Substitutions in a minibinder against a Porphyromonas acyltransferase

The surface covered by this binder combined a greasy patch, rich in phenylalanine and leucine, with loops bearing arginine and lysine. It belonged to a phospholipid/glycerol acyltransferase domain-containing protein from Porphyromonas. The binder, 63 residues long, lay across it as two helices joined by an acidic loop.

Target sequence: MNAPKNNIQGKVNLAGRLLQWLGWKPITTTHFEPRSVVCVAPHTSNLDFLIGYLYYKSLGTGITPRFLIKKEWFFFPFNLIFKALGGLPVDRKSGASSVEQAIEMLRKADQLHIAITPEGTRKARERWKTGFYRIAMEAGVPVQLAKIDYSKKEVGIFLTLPADNPNVDAAVLDIRKHYHSSMAKFPKNFVDL

Starting binder: QGDEGRLLAAFMVRMMRVVQIAAEADNDMMDDDDDDEEEEEEMEEELMRQMFELMLEMEEFLQ

Predicted complex (target, then binder):
């Protein structure tokens, strides 16, 4: 069924047109989750956030990905930019870690997707950060696996998993098995298992 | 249209990149080892460079 995609002001479909113009195919079969932690990989390119952001806008749901950003960066004019593009300030000076603050944000929100790149940087790393899984588990929300697959030009959330494995390291390794260097724009910067 | 469209696109790409680096810096500090006070410093330096470049682009765009 071909439901209309431009449901807010007729301009939301611009993101979908931009994605298509760039040759990207959004994954549209994902079940809606109101609150989730979104694991985004591979992340080897400066364009990855743009592609992911356009993906969310193309869905027409009104949800945009949110990103944890140190609150000290929210000074004028960057406070406006970060807020407009999904930034969520975290206070590193308080006793609560970024992880604890993200958990509380998810517990309080009606709708919230926090996107996290567990590789950390775009450089090759042998070990993924595990905080995204702990956030999801303690907040009681699923982890959604998103890919930016340059070989197939596919982008989006392809799998939703419960975050209920207390062995966080094992759970993250299992998640990592869904990603391959062939998907990355710069495959040598992504470490396969 | 051409030149203005290219300038706007470049500006938007820079804005997204600034957000991306800021989010990456916080991701690196989320967790479970201390491997990267040095890596955080590198990312924050890169963020400041990108923020500076964006301010220059905003000044040019807003003329």

All the structures and outcomes here were predicted by computation, and none was verified by experiment. Each design was made from the best one so far, the working design, and compared with it. Substitutions always refer to the binder.

1. With E40D+M51A, binding was expected to fall sharply relative to the starting design. In the second helix, E40 had formed a salt bridge with target R92, and M51 had rested against the target's aromatic W73, F75 and F78. The variant could not be placed reliably. Both side chains became shorter, so lost reach or lost hydrophobic cover could have been responsible.

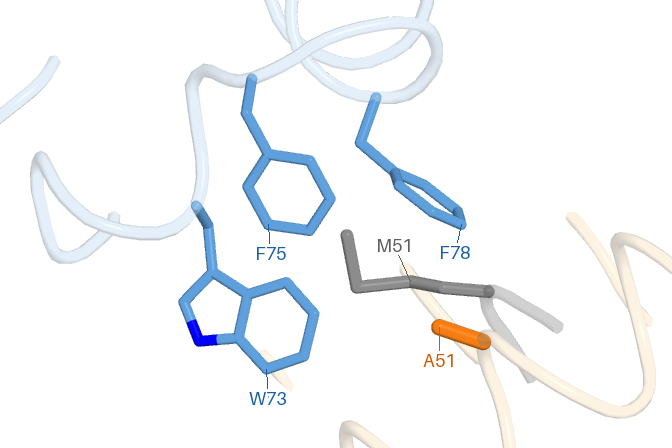
M51A beside target W73, F75 and F78, with the old side chain in gray, the new one in orange and target residues in blue. These views use one predicted model apiece and draw its polar contacts as dashes; only those that persist from model to model count as bonds in the text.

2. For this binder, N27I was predicted to be binding-neutral, and it was not kept. Late in the first helix, N27 had hydrogen-bonded to target T117, whereas isoleucine leaned against target I116 and T117. Binder D31 also gained a salt bridge with target R134. These gains may have offset the lost hydrogen bond.

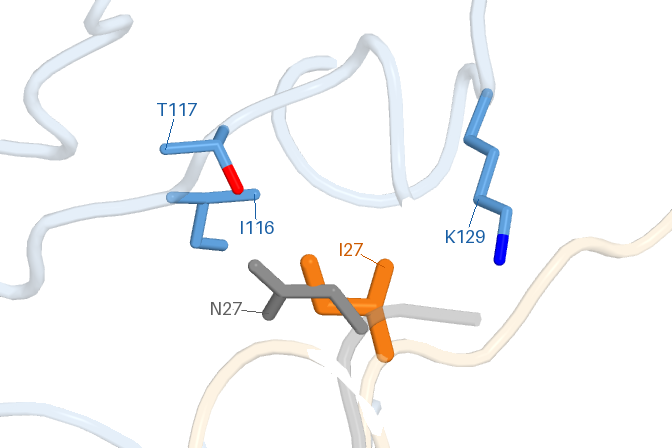
N27I with target I116, T117 and K129.

3. With V19P+D33N applied, binding was presumably much reduced. V19, in the first helix, had nestled among target F67, F82 and L85, while D33, in the loop, had paired with target R127. No dependable complex emerged. Proline disrupts helical hydrogen bonding and was the likelier culprit, though the lost charge was not tested separately.

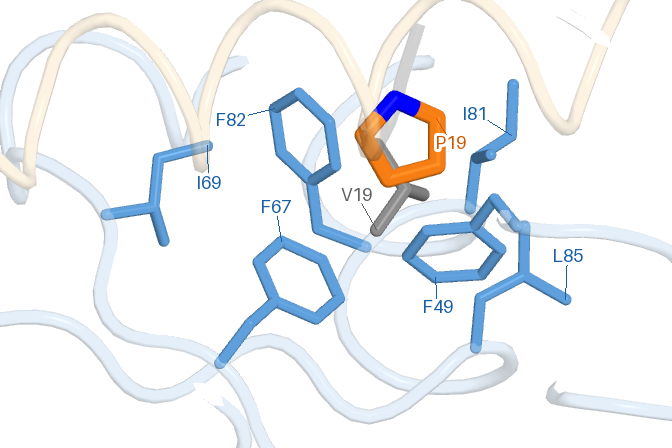
V19P among target F49, F67, I69, I81, F82 and L85.

4. The R17N+A23F variant was predicted to bind on par with the working design, which stayed in place. In the first helix, N17 replaced a like-charge approach to target R122 with a hydrogen bond. F23 reached target A115, I116 and T117, keeping alanine's contact with F67 but not F49. Binder E42 lost its salt bridge with target K123, perhaps cancelling some benefit.

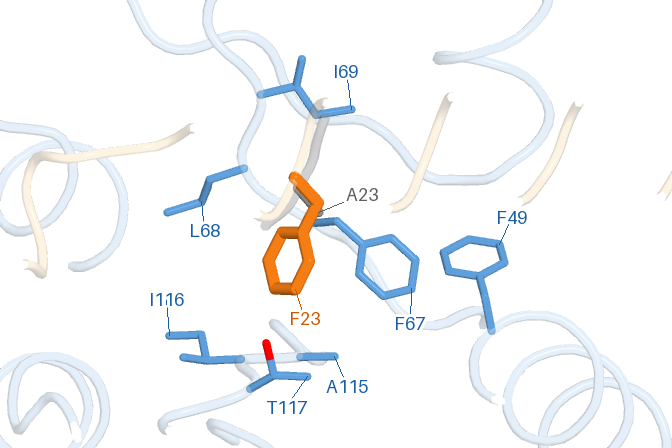
A23F with target F49, F67, L68, I69, A115, I116 and T117.

5. V18S presumably made the binder far inferior to the working design. V18, in the first helix, had touched target F82, and with serine the model found no convincing placement. This lone substitution suggested that the position needed a nonpolar partner for the aromatic ring, although serine may also have weakened the helix.

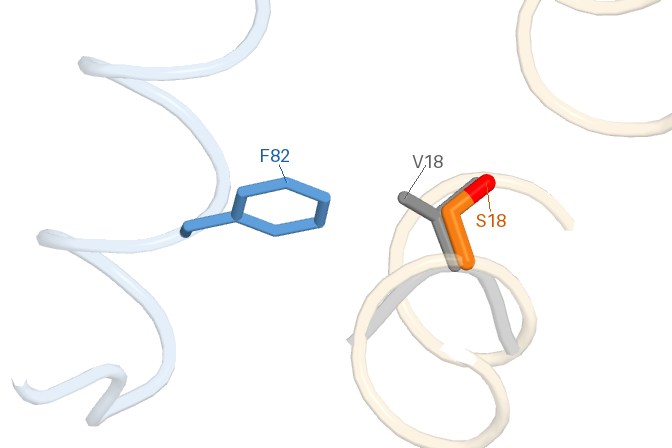
V18S next to target F82.

6. Set against the working design, D26Q came out superior in predicted binding and was carried forward. D26, in the first helix, had touched target L68 and formed a salt bridge with R92. Glutamine kept L68, added I69 and V90, and hydrogen-bonded to R92 and S98. A longer, neutral side chain apparently suited this partly greasy, partly polar spot. Binder D31 also picked up target R134.

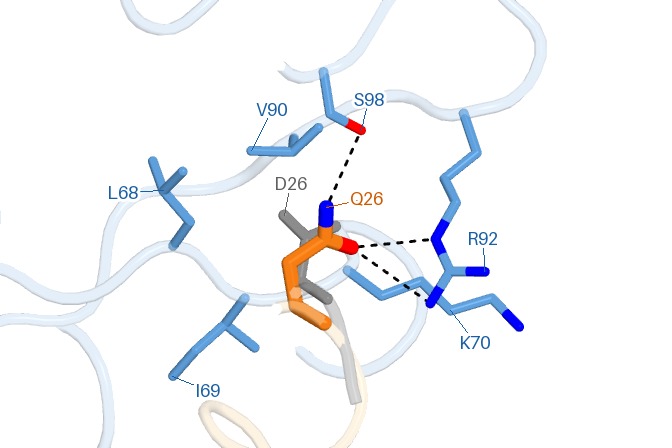
D26Q with target L68, I69, K70, V90, R92 and S98.

7. With A23N+D28M, binding was expected to increase, and this became the working design. Both sat in the first helix. N23 kept alanine's contact with target F67 and added a hydrogen bond to the L68 backbone. M28 gave up aspartate's salt bridge with target R125 to lie along G120, T121 and R125, retaining a backbone hydrogen bond to K129. Either the new polar anchor or the broader packing could have brought the gain.

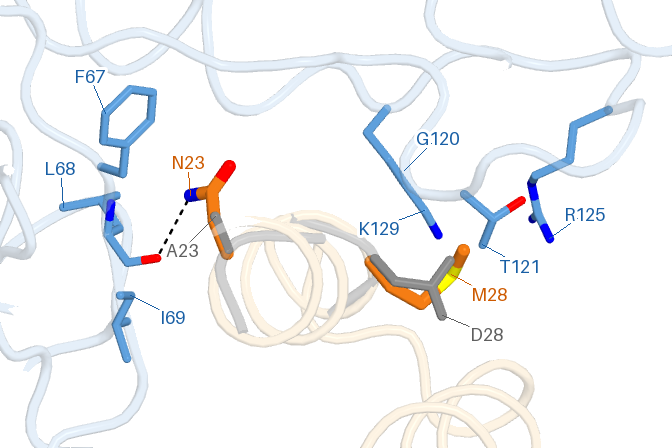
D28M and A23N with target F67, L68, I69, G120, T121, R125 and K129.

8. V19F+M43L appeared binding-neutral in the model and was set aside. F19 kept valine's neighbors, target F49, F82 and L85, and extended to F67, I69, G86 and G87. In the second helix, L43 touched target T121 as methionine had. Binder Q20 lost its hydrogen bond to the target F49 backbone, so the ring may have been accommodated at a price.

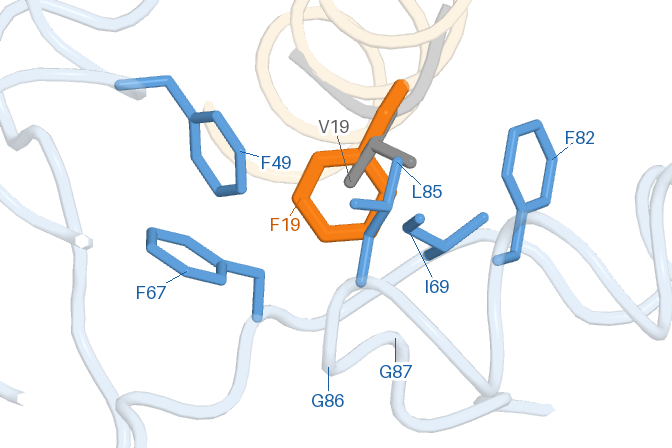
V19F among target F49, F67, I69, F82, L85, G86 and G87.

9. With V19I+E44N, predicted binding was greatly reduced, and the complex became uncertain. V19 had occupied the hydrophobic patch, while E44, in the second helix, had paired with target K70 and lain against W73. Since position 19 had accepted something bulkier, the shorter, uncharged N44 seemed more suspect, but neither substitution was isolated.

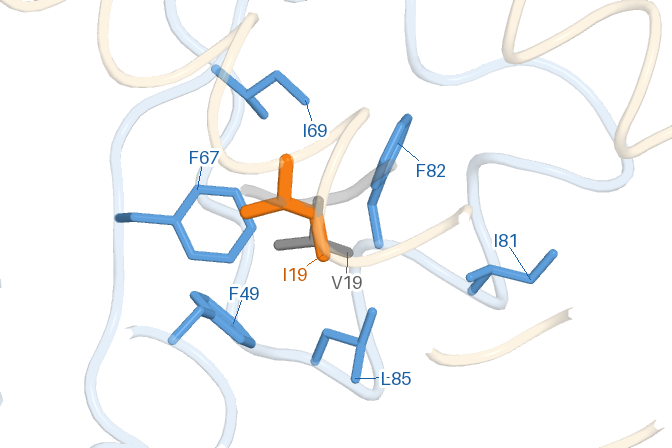
V19I among target F49, F67, I69, I81, F82 and L85.

10. N27I, now tried on the current working design, was predicted to bind far more weakly. Isoleucine again traded the hydrogen bond to target T117 for contact with I116 and T117. This time binder Q20, Q26 and M28 also lost hydrogen bonds, to target F49, R92 and K129 respectively. The once-harmless substitution seemed to unsettle a network that had since changed around it.

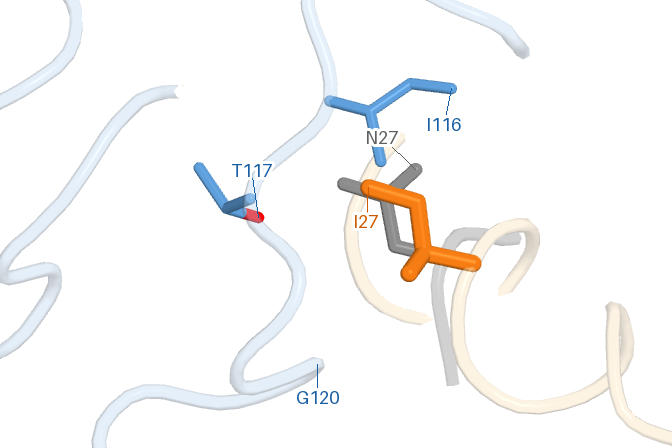
N27I with target I116, T117 and G120.

11. M30R+E42R presumably left the binder far inferior, with no trustworthy binding arrangement. From the loop, M30 had tucked against target L68, V99 and G131, and in the second helix E42 had only grazed target K123. One arginine put charge into a nonpolar site and the other faced a lysine, so either could have been costly.

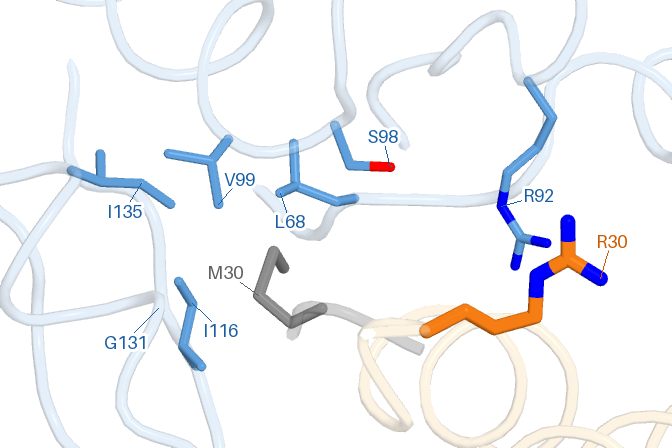
M30R, laid onto the earlier design's pose, with target L68, R92, S98, V99, I116, G131 and I135.

12. Against the working design, E24P+Q26D was far inferior in predicted binding. In the first helix, E24 had hydrogen-bonded to target H43 and formed a salt bridge with R122, while Q26 had spanned target L68, I69, V90, R92 and S98. The model could not settle on a complex. Reverting position 26 undid an earlier gain, and proline probably added helix distortion to the loss of glutamate's partners.

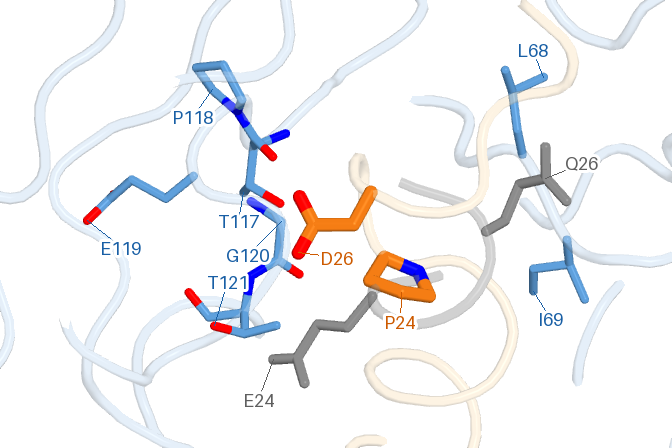
Q26D and E24P, laid onto the earlier design's pose, with target L68, I69, T117, P118, E119, G120 and T121.

13. With M16F+D35E, binding was expected to rise, and both substitutions entered the working design. In the first helix, M16 had touched target F49 and L50, whereas phenylalanine met L50, Y53 and L85. Position 35, in the second helix, had no lasting target contact with either residue. The aromatic fit was therefore the more plausible explanation, though untested alone, and binder E42 also regained its salt bridge with target K123.

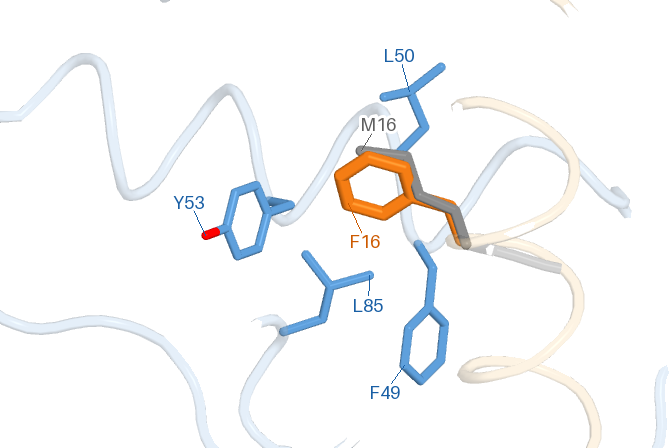
M16F with target F49, L50, Y53 and L85.

14. V19L+N27I was predicted to hinder binding and was dropped. L19 added target F67 and I69 to valine's contacts, but I27 touched only I116 and gave up the hydrogen bond to T117. Binder E39 also lost its hydrogen bond to target T121. The result echoed the previous loss with N27I, although leucine's share remained unknown.

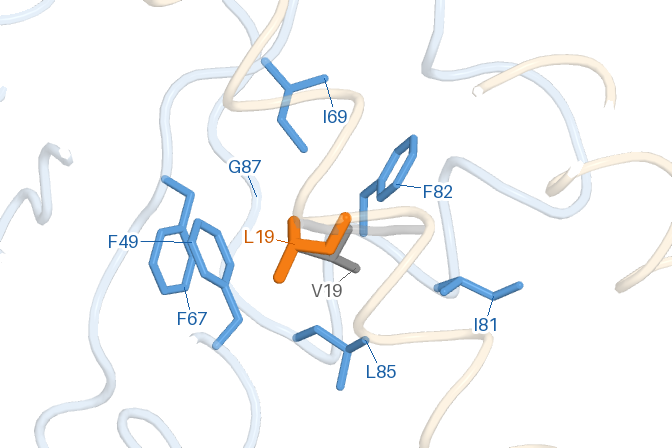
V19L among target F49, F67, I69, I81, F82, L85 and G87.

15. With D32G+M43L applied, binding was presumably maintained, so the working design stood. In the loop, D32 had only brushed target S97, and glycine made no persistent contact. L43 skimmed target T121 and R122, where methionine had rested on T121. Binder M30 shifted from target L68 and V99 to I116. Both substituted positions seemed peripheral.

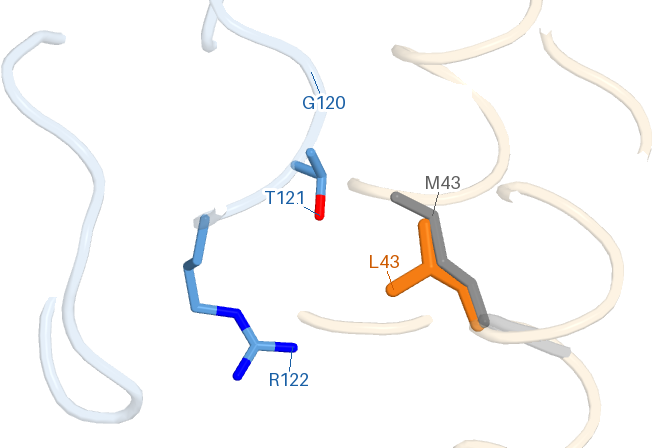
M43L near target G120, T121 and R122.

16. The M43L+E44D variant was expected to bind more weakly than the working design and was not adopted. L43 again loosened the contact with target T121. D44 preserved glutamate's salt bridge with target K70 and its contact with W73, but binder Q26 lost target I69. The shorter acid may have pulled the binder slightly out of position.

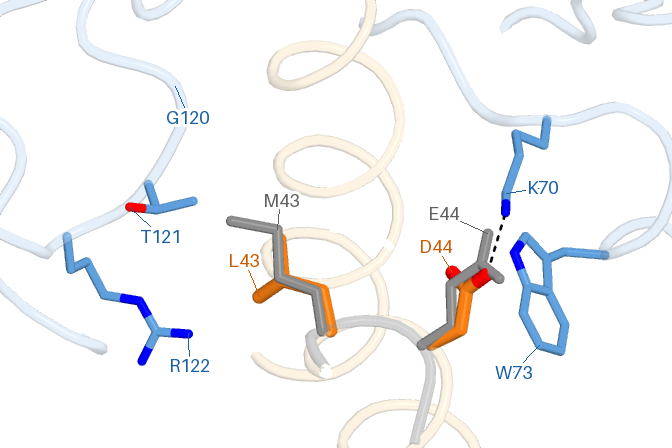
E44D and M43L with target K70, W73, G120, T121 and R122.

17. E44D alone presumably made the binder far inferior to the working design. Target K70 and W73 were still engaged, yet binder Q26 lost target I69 and its hydrogen bond to R92, and binder D31 lost its hydrogen bond to target T130. New salt bridges elsewhere did not compensate. Side-chain length evidently mattered as well as charge, though the contacts did not explain why the loss was milder alongside M43L.

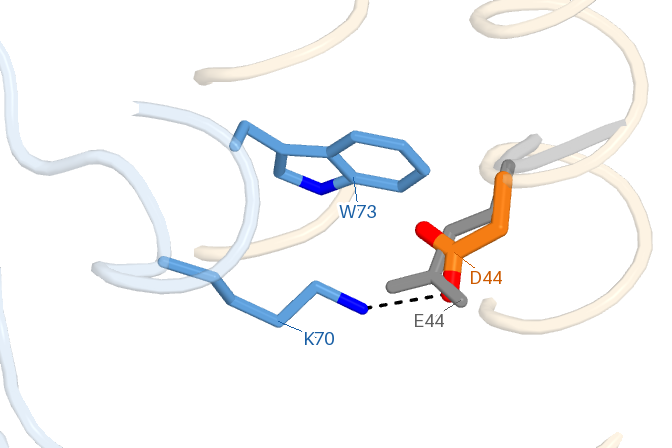
E44D with target K70 and W73.

The best design overall was design 13, carrying M16F+A23N+Q26's parent substitution D26Q+D28M+D35E. Its interface was modelled with confidence, and it was predicted to bind far better than the start.

Final binder: QGDEGRLLAAFMVRMFRVVQIANEAQNMMMDDDDEDEEEEEEMEEELMRQMFELMLEMEEFLQ

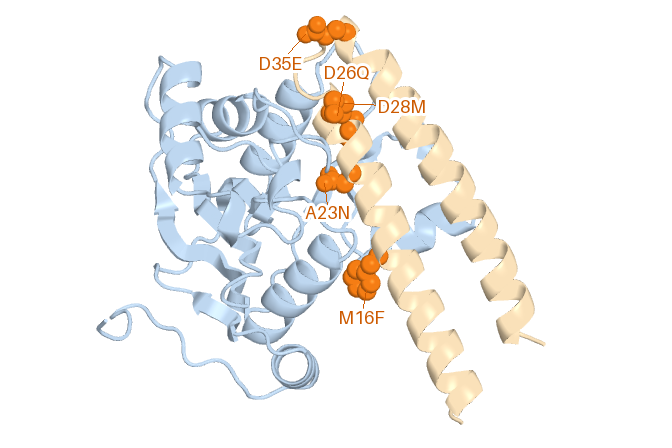
The final complex, with the target in pale blue, the binder in pale orange and side chains that differ from the start as orange spheres.

What, then, did this target want? The predictions favored nonpolar cover for its greasy patch: binder F16 against target L50, Y53 and L85, V18 and V19 against F82, and M51 by W73 and F78. Larger residues at position 19 added contacts without a predicted gain. Further along, they favored neutral hydrogen-bonding side chains, with binder N23 at the target L68 backbone, Q26 at R92 and S98, and N27 at T117, alongside methionines at 28 and 30. Acids suited the basic loops, particularly a full-length glutamate at binder position 44 for target K70. Of these choices, only those at positions 18, 26, 27 and 44 were tested singly. The predictions argued against serine at 18, shortening at 44 and isoleucine at 27 once its neighbors had changed, and, from paired substitutions, against proline in the first helix and arginine at 30 or 42.